Biochemist: The target is the periplasmic pilus exported chaperone from Pseudomonadota, and the binder is a 64-residue minibinder.
Target sequence: MSYKLSCPMLVSTALMAQLTTASLTAHASVTPDRTRLVFNESDKSISVTLRNNNEKLPYLAQSWLEDEKGNKITSPLAVLPPVQRIDAMMNGQVKIQALPDIHTLPSDRESLFYYNVREIPPKSGKANTLQIALQTRIKLFWRPKALEKIDMRNRGSLRSHSRAAARTIPSITRRRTTSSSAMPAHRRKG
Starting binder sequence: MKITEKELKNAKEVHIELRDGKLIVYFDGREYVFELENAGKIFAALQSASQEDRVRILLAVLNQ

Structure prediction before any mutation:
Amino acid sequence: MSYKLSCPMLVSTALMAQLTTASLTAHASVTPDRTRLVFNESDKSISVTLRNNNEKLPYLAQSWLEDEKGNKITSPLAVLPPVQRIDAMMNGQVKIQALPDIHTLPSDRESLFYYNVREIPPKSGKANTLQIALQTRIKLFWRPKALEKIDMRNRGSLRSHSRAAARTIPSITRRRTTSSSAMPAHRRKG
Amino acid sequence: MKITEKELKNAKEVHIELRDGKLIVYFDGREYVFELENAGKIFAALQSASQEDRVRILLAVLNQ
Repeated sequence: MSYKLSCPMLVSTALMAQLTTASLTAHASVTPDRTRLVFNESDKSISVTLRNNNEKLPYLAQSWLEDEKGNKITSPLAVLPPVQRIDAMMNGQVKIQALPDIHTLPSDRESLFYYNVREIPPKSGKANTLQIALQTRIKLFWRPKALEKIDMRNRGSLRSHSRAAARTIPSITRRRTTSSSAMPAHRRKG
Repeated sequence: MKITEKELKNAKEVHIELRDGKLIVYFDGREYVFELENAGKIFAALQSASQEDRVRILLAVLNQ
């Protein structure tokens, strides 16, 4: 369901006032170190650095992968750990590794996946205090070896031509109701 | 939609995602998609906001 939100002048002013106030506060989110990921077939794994930008509080970071249609997957790529604690202003590491099923992917084009991380704020000491979490979703391309070798050869003499190798289906549908049943109880157990 | 701060604070689960220039709010097991002109700026503000300021920003978005 979508709300049609025209920005009436009064609402826009209120949002701008909130934005100004927010810019004076401490950073609070867990963020990955990149905006896209590439997994070359020659890689056994890749890593992502997560940063907890909150100055005072530890956060949990929940990670998972999706296929190009937005379905949660556990193969042919796996992410570890699925949940981790990151102390205030510290980094955490996430490893993405290939599973045997990876060999079922096309060898003549990249395959599109998504990496997701959702922060889980610590519980407040106050009863009935809402904690709002942010989720970051970035593209993850699996690149077969044939395309990797072409890219390496082109670095010294010709610039990359990988436009033809990047075939993506338009991104994904919205979801209407109940959050994915694959994820609901996957809070970090602390 | 109209929601009070008290009603929002009673929610079991709230999280927010920026996807394709839209804010997606997951609230009480439901997904709401907001096509706002300033979605990216709003999400950046949420990233740097305290939890109390996030509540205020989200109330403004939800009550539009």
Every structure and binding effect we discuss is computed, not measured. The first design carries E31→D on strand 3 and R54→K on helix 3. How does it compare with the start?

Structural biologist: It scores level with the starting design, which stays the running best. Binder R54 forms a salt bridge with target E119, hydrogen-bonds through its side chain to the backbone of I132, and lies against I132 and L134. K54 keeps only the contacts with I132 and L134. Lysine is still positively charged near E119, which may be why the loss costs so little. E31 only grazes target M1, and D31 has no lasting contact.

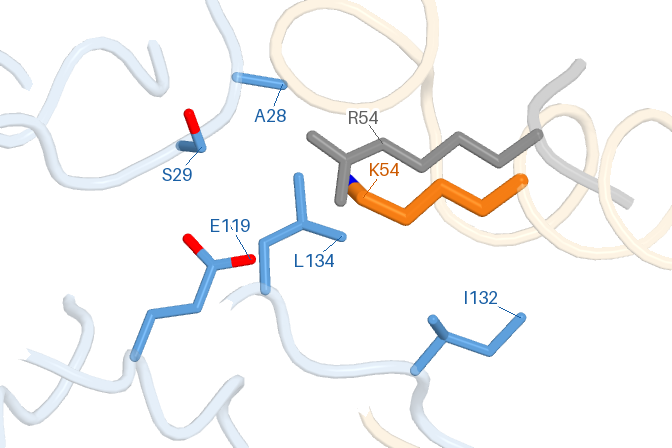
Close-up of R54→K, with the old side chain gray, the new one orange and target residues A28, S29, E119, I132 and L134 blue. Here and below, any dashes link polar atoms that lie close in one sampled model; the text goes by what most predictions agree on, which may be fewer bonds.

Biochemist: Next, I16→L in the middle of strand 1, with D53→S on helix 3.

Structural biologist: No real change is predicted, so the starting design remains the running best. I16 touches target I132 and L134, while its backbone pairs with A133 and Q135. L16 keeps the pairing and L134 but loses I132. The swap trades one nonpolar side chain for another of similar size, which probably explains the tolerance. At the edge, D53 brushes A22 and T25, whereas S53 rests on A22.

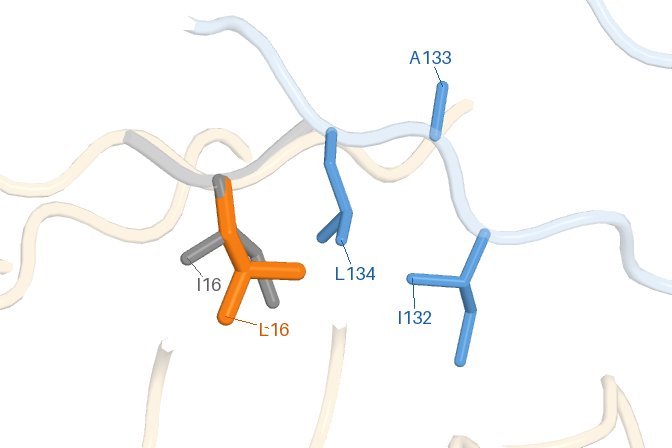
Close-up of I16→L with target residues I132, A133 and L134.

Biochemist: Then three edits together: M1→L at the N-terminus, S48→Y on helix 2 and R54→Y on helix 3.

Structural biologist: This one scores far below the running best, which is unchanged. The prediction doesn't settle on a reliable binding pose, so there are no new contacts to compare. In the running best, M1 touches target Y3, the backbone of S48 hydrogen-bonds to T25, and R54 bridges to E119. R54→Y removes the positive charge facing E119, a plausible contributor, but the three edits can't be separated.

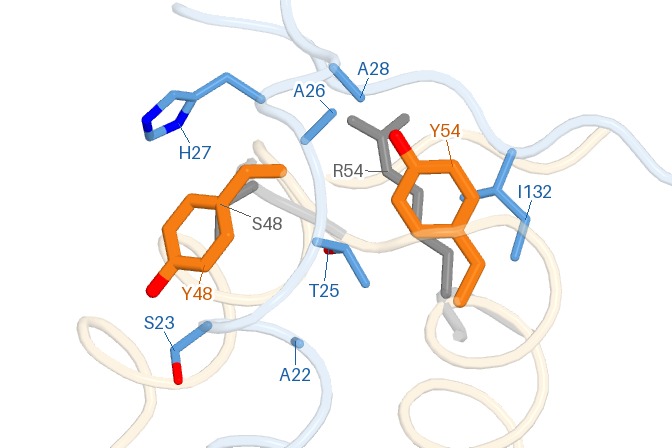
Close-up of R54→Y and S48→Y, with the variant laid onto the earlier design's pose, near target residues A22, S23, T25, A26, H27, A28 and I132.

Biochemist: What about A45→P and S48→N, both on helix 2?

Structural biologist: The pair is predicted to destabilize the complex strongly, and it isn't carried forward. A45 sits against target L19, and P45 loses that contact. N48 gives up the backbone hydrogen bond to T25 but gains a hydrogen bond and packing with H27. Proline tends to disrupt helices, so A45→P is the likelier problem, though the design doesn't isolate it.

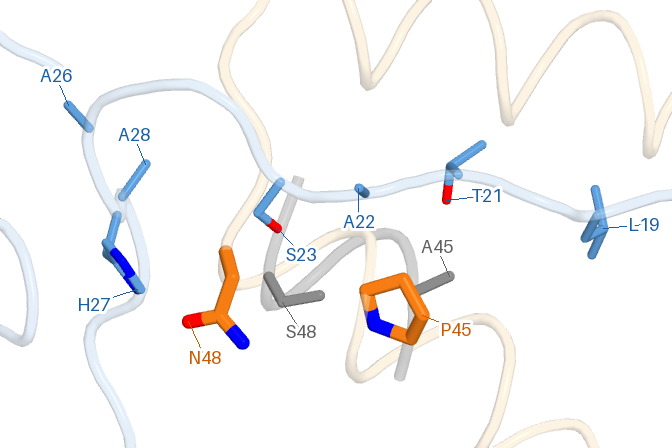
Close-up of S48→N and A45→P with target residues L19, T21, A22, S23, A26, H27 and A28.

Biochemist: Now L8→Y on helix 1 with Q51→S on helix 3.

Structural biologist: The predicted effect is negative, so the running best stands. L8 packs against target L130, a contact Y8 doesn't keep. Q51 touches Q131 and I132, and its side chain hydrogen-bonds to the backbone of I132; S51 merely grazes Q131. Serine is shorter than glutamine, which may put I132 out of reach. The binder also shifts, with H15 gaining a hydrogen bond to Q135 and K41 a contact with M16, but these don't make up the difference.

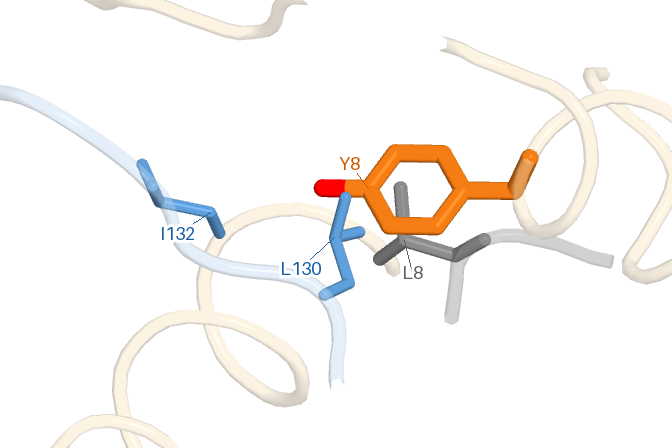
Close-up of L8→Y with target residues L130 and I132.

Biochemist: Position 16 again, this time I16→V, alongside S48→R on helix 2.

Structural biologist: It is predicted to bind about as tightly as the running best, which doesn't change. V16 keeps the backbone pairing with target A133 and Q135 and the contact with L134, losing only I132. Valine is slightly smaller than isoleucine but just as nonpolar, so a mild effect makes sense. R48 loses the backbone hydrogen bond to T25 and lightly touches A22, T25, A26 and H27.

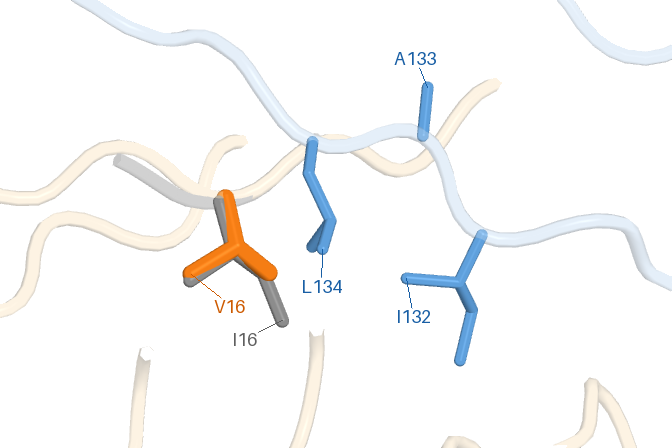
Close-up of I16→V with target residues I132, A133 and L134.

Biochemist: And two neighbors on strand 1, V14→F and H15→F?

Structural biologist: Together they are predicted to bind more weakly, and the starting design is still the running best. V14 touches target L130 and I132; F14 keeps I132 and the backbone pairing with A133 but loses L130, which V55 picks up instead. H15 hydrogen-bonds to R118 and packs on R118 and A133. F15 loses the hydrogen bond, keeps the packing and adds Q135. Phenylalanine may be too large for position 14, but the design can't separate the two edits.

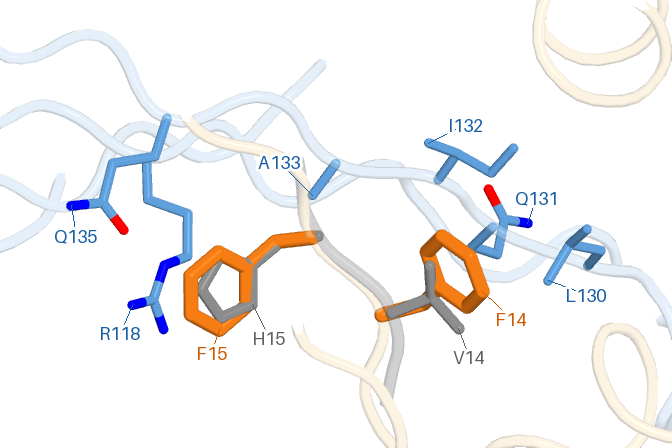
Close-up of V14→F and H15→F with target residues R118, L130, Q131, I132, A133 and Q135.

Biochemist: Next is K12→G in the loop before strand 1, with E17→T on the strand.

Structural biologist: The predicted effect is positive, and this design becomes the running best. E17 lies against target Q135 and R137. T17 gives up R137 but hydrogen-bonds through its side chain to the backbone of Q135. A small polar side chain may suit that spot. Position 12 has no lasting contact before or after, so its share is unclear. The pose also shifts: K9 now touches N128, I42 touches L19 and V55 touches L130.

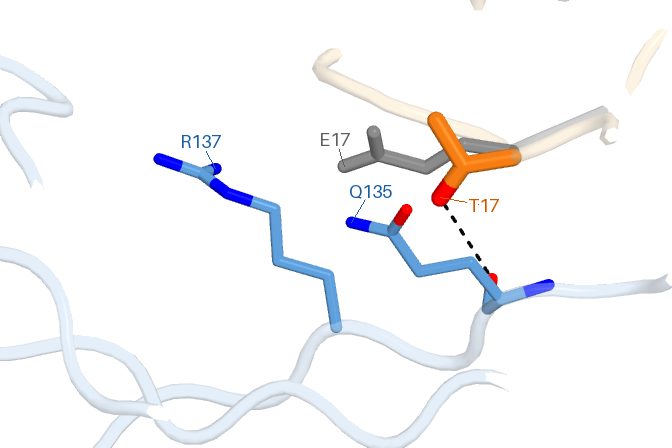
Close-up of E17→T with target residues Q135 and R137.

Biochemist: On that new background, K9→Y on helix 1 joins I16→V on strand 1.

Structural biologist: It scores far below the running best and is dropped. No dependable pose emerges. Before the edits, K9 touches target N128 and L130, and I16 touches I132 and L134 while pairing with A133 and Q135. Since I16→V was tolerated in the starting background, valine alone is not an obvious culprit. The contacts can't say whether K9→Y, the combination or the new background is to blame.

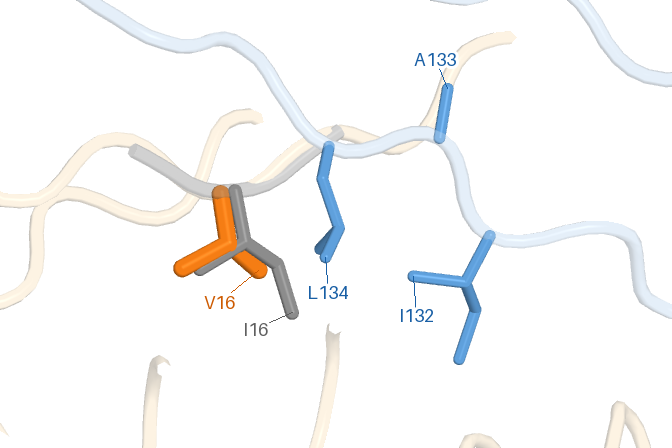
Close-up of I16→V, with the variant laid onto the earlier design's pose, near target residues I132, A133 and L134.

Biochemist: What do E13→L and T17→E do, both on strand 1?

Structural biologist: The pair is predicted to weaken binding, so T17 and E13 stay. E13 forms a salt bridge with target R118; L13 packs on P121 and Q131 instead. E17 still touches Q135 and hydrogen-bonds to it, but no longer to its backbone. The pose shifts, bringing the backbones of G12 and V14 into pairing with Q131, while K9 loses L130, I16 loses L134 and Q51 loses Q131. Which edit does the harm isn't resolved.

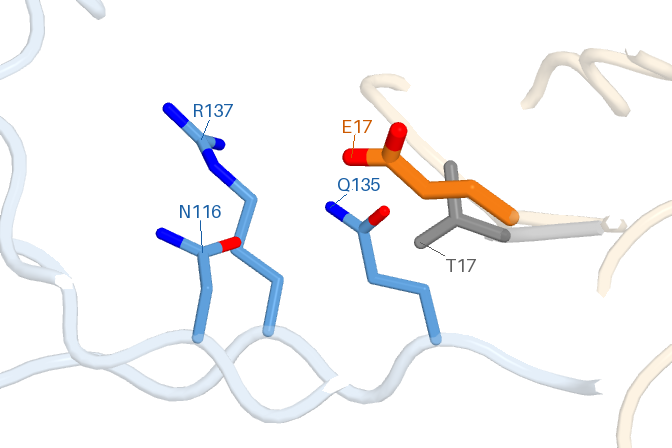
Close-up of T17→E with target residues N116, Q135 and R137.

Biochemist: K9→Y and I16→V return, now with Y26→E on strand 2.

Structural biologist: The complex is again predicted to be strongly destabilized, and the running best holds. As with the first two edits alone, no trustworthy pose forms. Y26 has no steady target contact beforehand, so little is lost there, and adding glutamate doesn't rescue the pair. Without a pose, the contacts offer no reason.

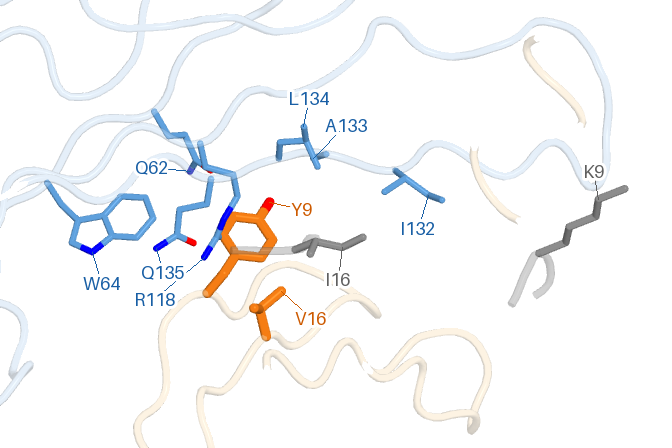
Close-up of I16→V and K9→Y, with the variant laid onto the earlier design's pose, near target residues Q62, W64, R118, I132, A133, L134 and Q135.

Biochemist: E13→L comes back too, paired with H15→F.

Structural biologist: This design scores above the running best and replaces it. L13 swaps the salt bridge with target R118 for contacts with P121 and Q131, and F15 loses the hydrogen bond to R118 but still packs on R118 and A133. Nonpolar leucine plausibly suits the proline, although it made the same contacts in the weaker design with T17→E. The backbones of G12 and V14 now pair with Q131, while K9 loses L130, V14 loses I132 and I16 loses L134. Neither edit can claim the gain alone.

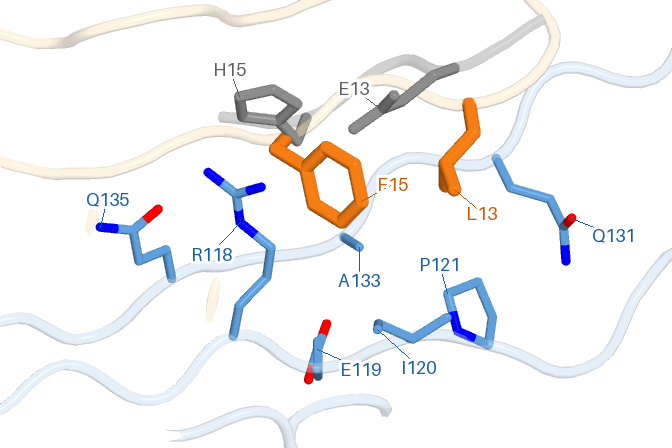
Close-up of H15→F and E13→L with target residues R118, E119, I120, P121, Q131, A133 and Q135.

Biochemist: From there, G12→S in the loop and I16→N on strand 1?

Structural biologist: It is predicted to bind much more weakly, so G12 and I16 are kept. S12 retains the backbone pairing with target Q131. N16 also keeps its pairing with A133 and Q135, but its side chain loses I132, which V14 picks up as the pose shifts. Polar asparagine is probably a poor match for this nonpolar spot, though G12→S may contribute.

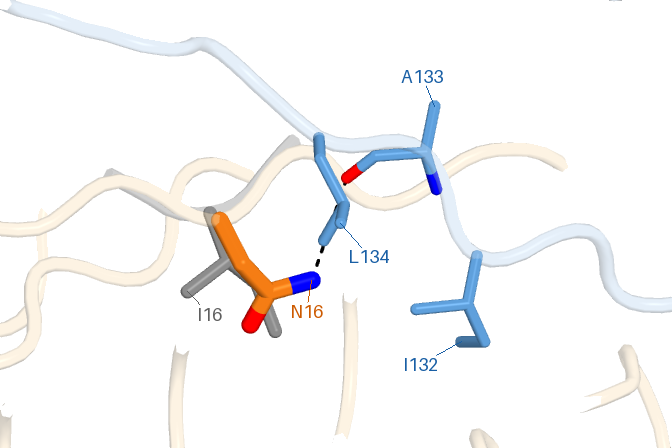
Close-up of I16→N with target residues I132, A133 and L134.

Biochemist: Three edits next: K9→Y on helix 1, Y26→E on strand 2 and F43→W on helix 2.

Structural biologist: Together they are predicted to stabilize the complex, and all three are carried forward. K9 only grazes target N128, T129 and L130, while Y9 packs firmly on them. Y26 brushes R118 and Q135, whereas E26 forms a salt bridge with R118, a natural pairing of opposite charges. W43 keeps F43's contact with L134 and adds Q135. The individual shares are unknown.

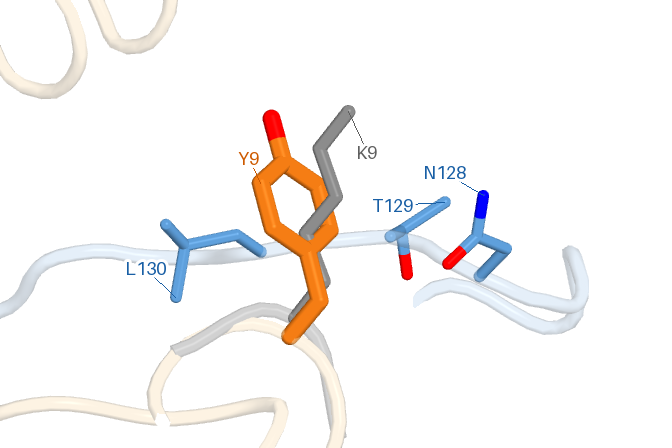
Close-up of K9→Y with target residues N128, T129 and L130.

Biochemist: Last, V14→F on strand 1 with D20→E in the loop after it.

Structural biologist: The predicted effect is negative, leaving the running best as it was. F14 keeps the contact with target L130 and the backbone pairing with Q131 and A133, and E20 brushes Y114 and R137 just as D20 does. The pose shifts, however, and Y9 loses N128. The extra bulk at 14 is again a reasonable suspect, but D20→E came with it.

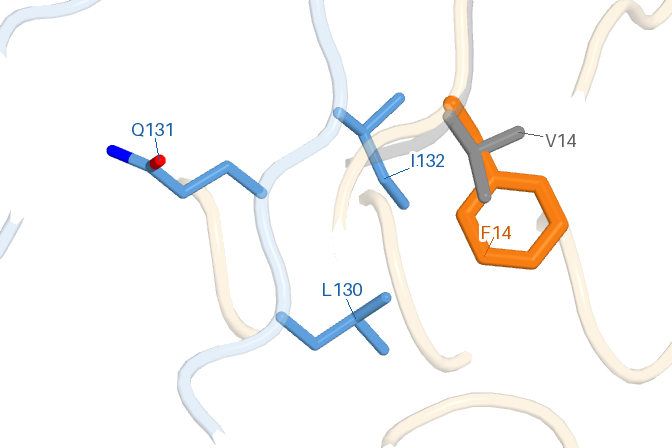
Close-up of V14→F, with the old binder laid onto the new pose, near target residues L130, Q131 and I132.

Biochemist: So which design finishes on top?

Structural biologist: The one with K9→Y, Y26→E and F43→W, which also carries K12→G, E17→T, E13→L and H15→F. It is predicted to bind far more tightly than the starting design.
Final binder sequence: MKITEKELYNAGLVFITLRDGKLIVEFDGREYVFELENAGKIWAALQSASQEDRVRILLAVLNQ

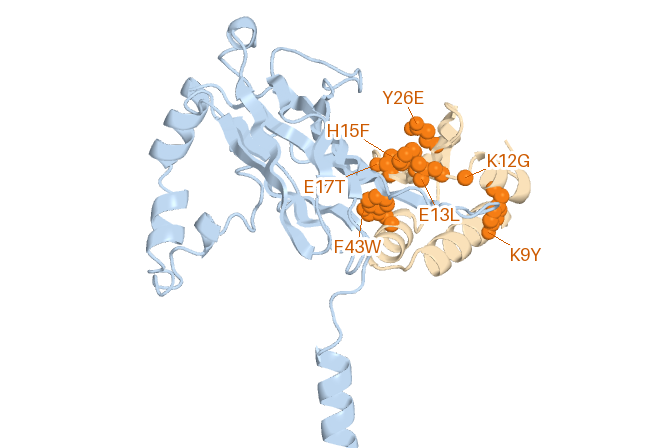
The whole final complex, target pale blue and binder pale orange, with the side chains that differ from the start as orange spheres.

Biochemist: What does this target want from a binder, then?

Structural biologist: The predictions favor a binder strand that pairs with target residues 131 to 135 through the backbones of positions 12, 14 and 16. Position 16 wants a nonpolar side chain: leucine and valine matched isoleucine in the starting background, but valine failed twice beside K9→Y, and asparagine fared badly alongside G12→S. Position 14 seems to prefer valine, since both designs with phenylalanine lost ground, each with a second edit.

Nearby, threonine at 17 looks better than glutamate, though always with another edit in play. Leucine at 13 and phenylalanine at 15 do well together, but each also appears in a weaker design.

On the helices, L8, L46, V55 and L58 offer nonpolar contacts to L130, I132 and L134, and tryptophan at 43 adds to them. Tyrosine at 9 can cover N128 to L130, but only succeeded in the later background. Q51 is worth keeping for its hydrogen bond to I132. Position 54 wants a positive charge near E119, with lysine about as good as arginine, and a negative charge at 26 can answer R118.

What to avoid, with the doubt that comes from paired edits: proline at 45 within helix 2, a polar side chain at 16 and extra bulk at 14.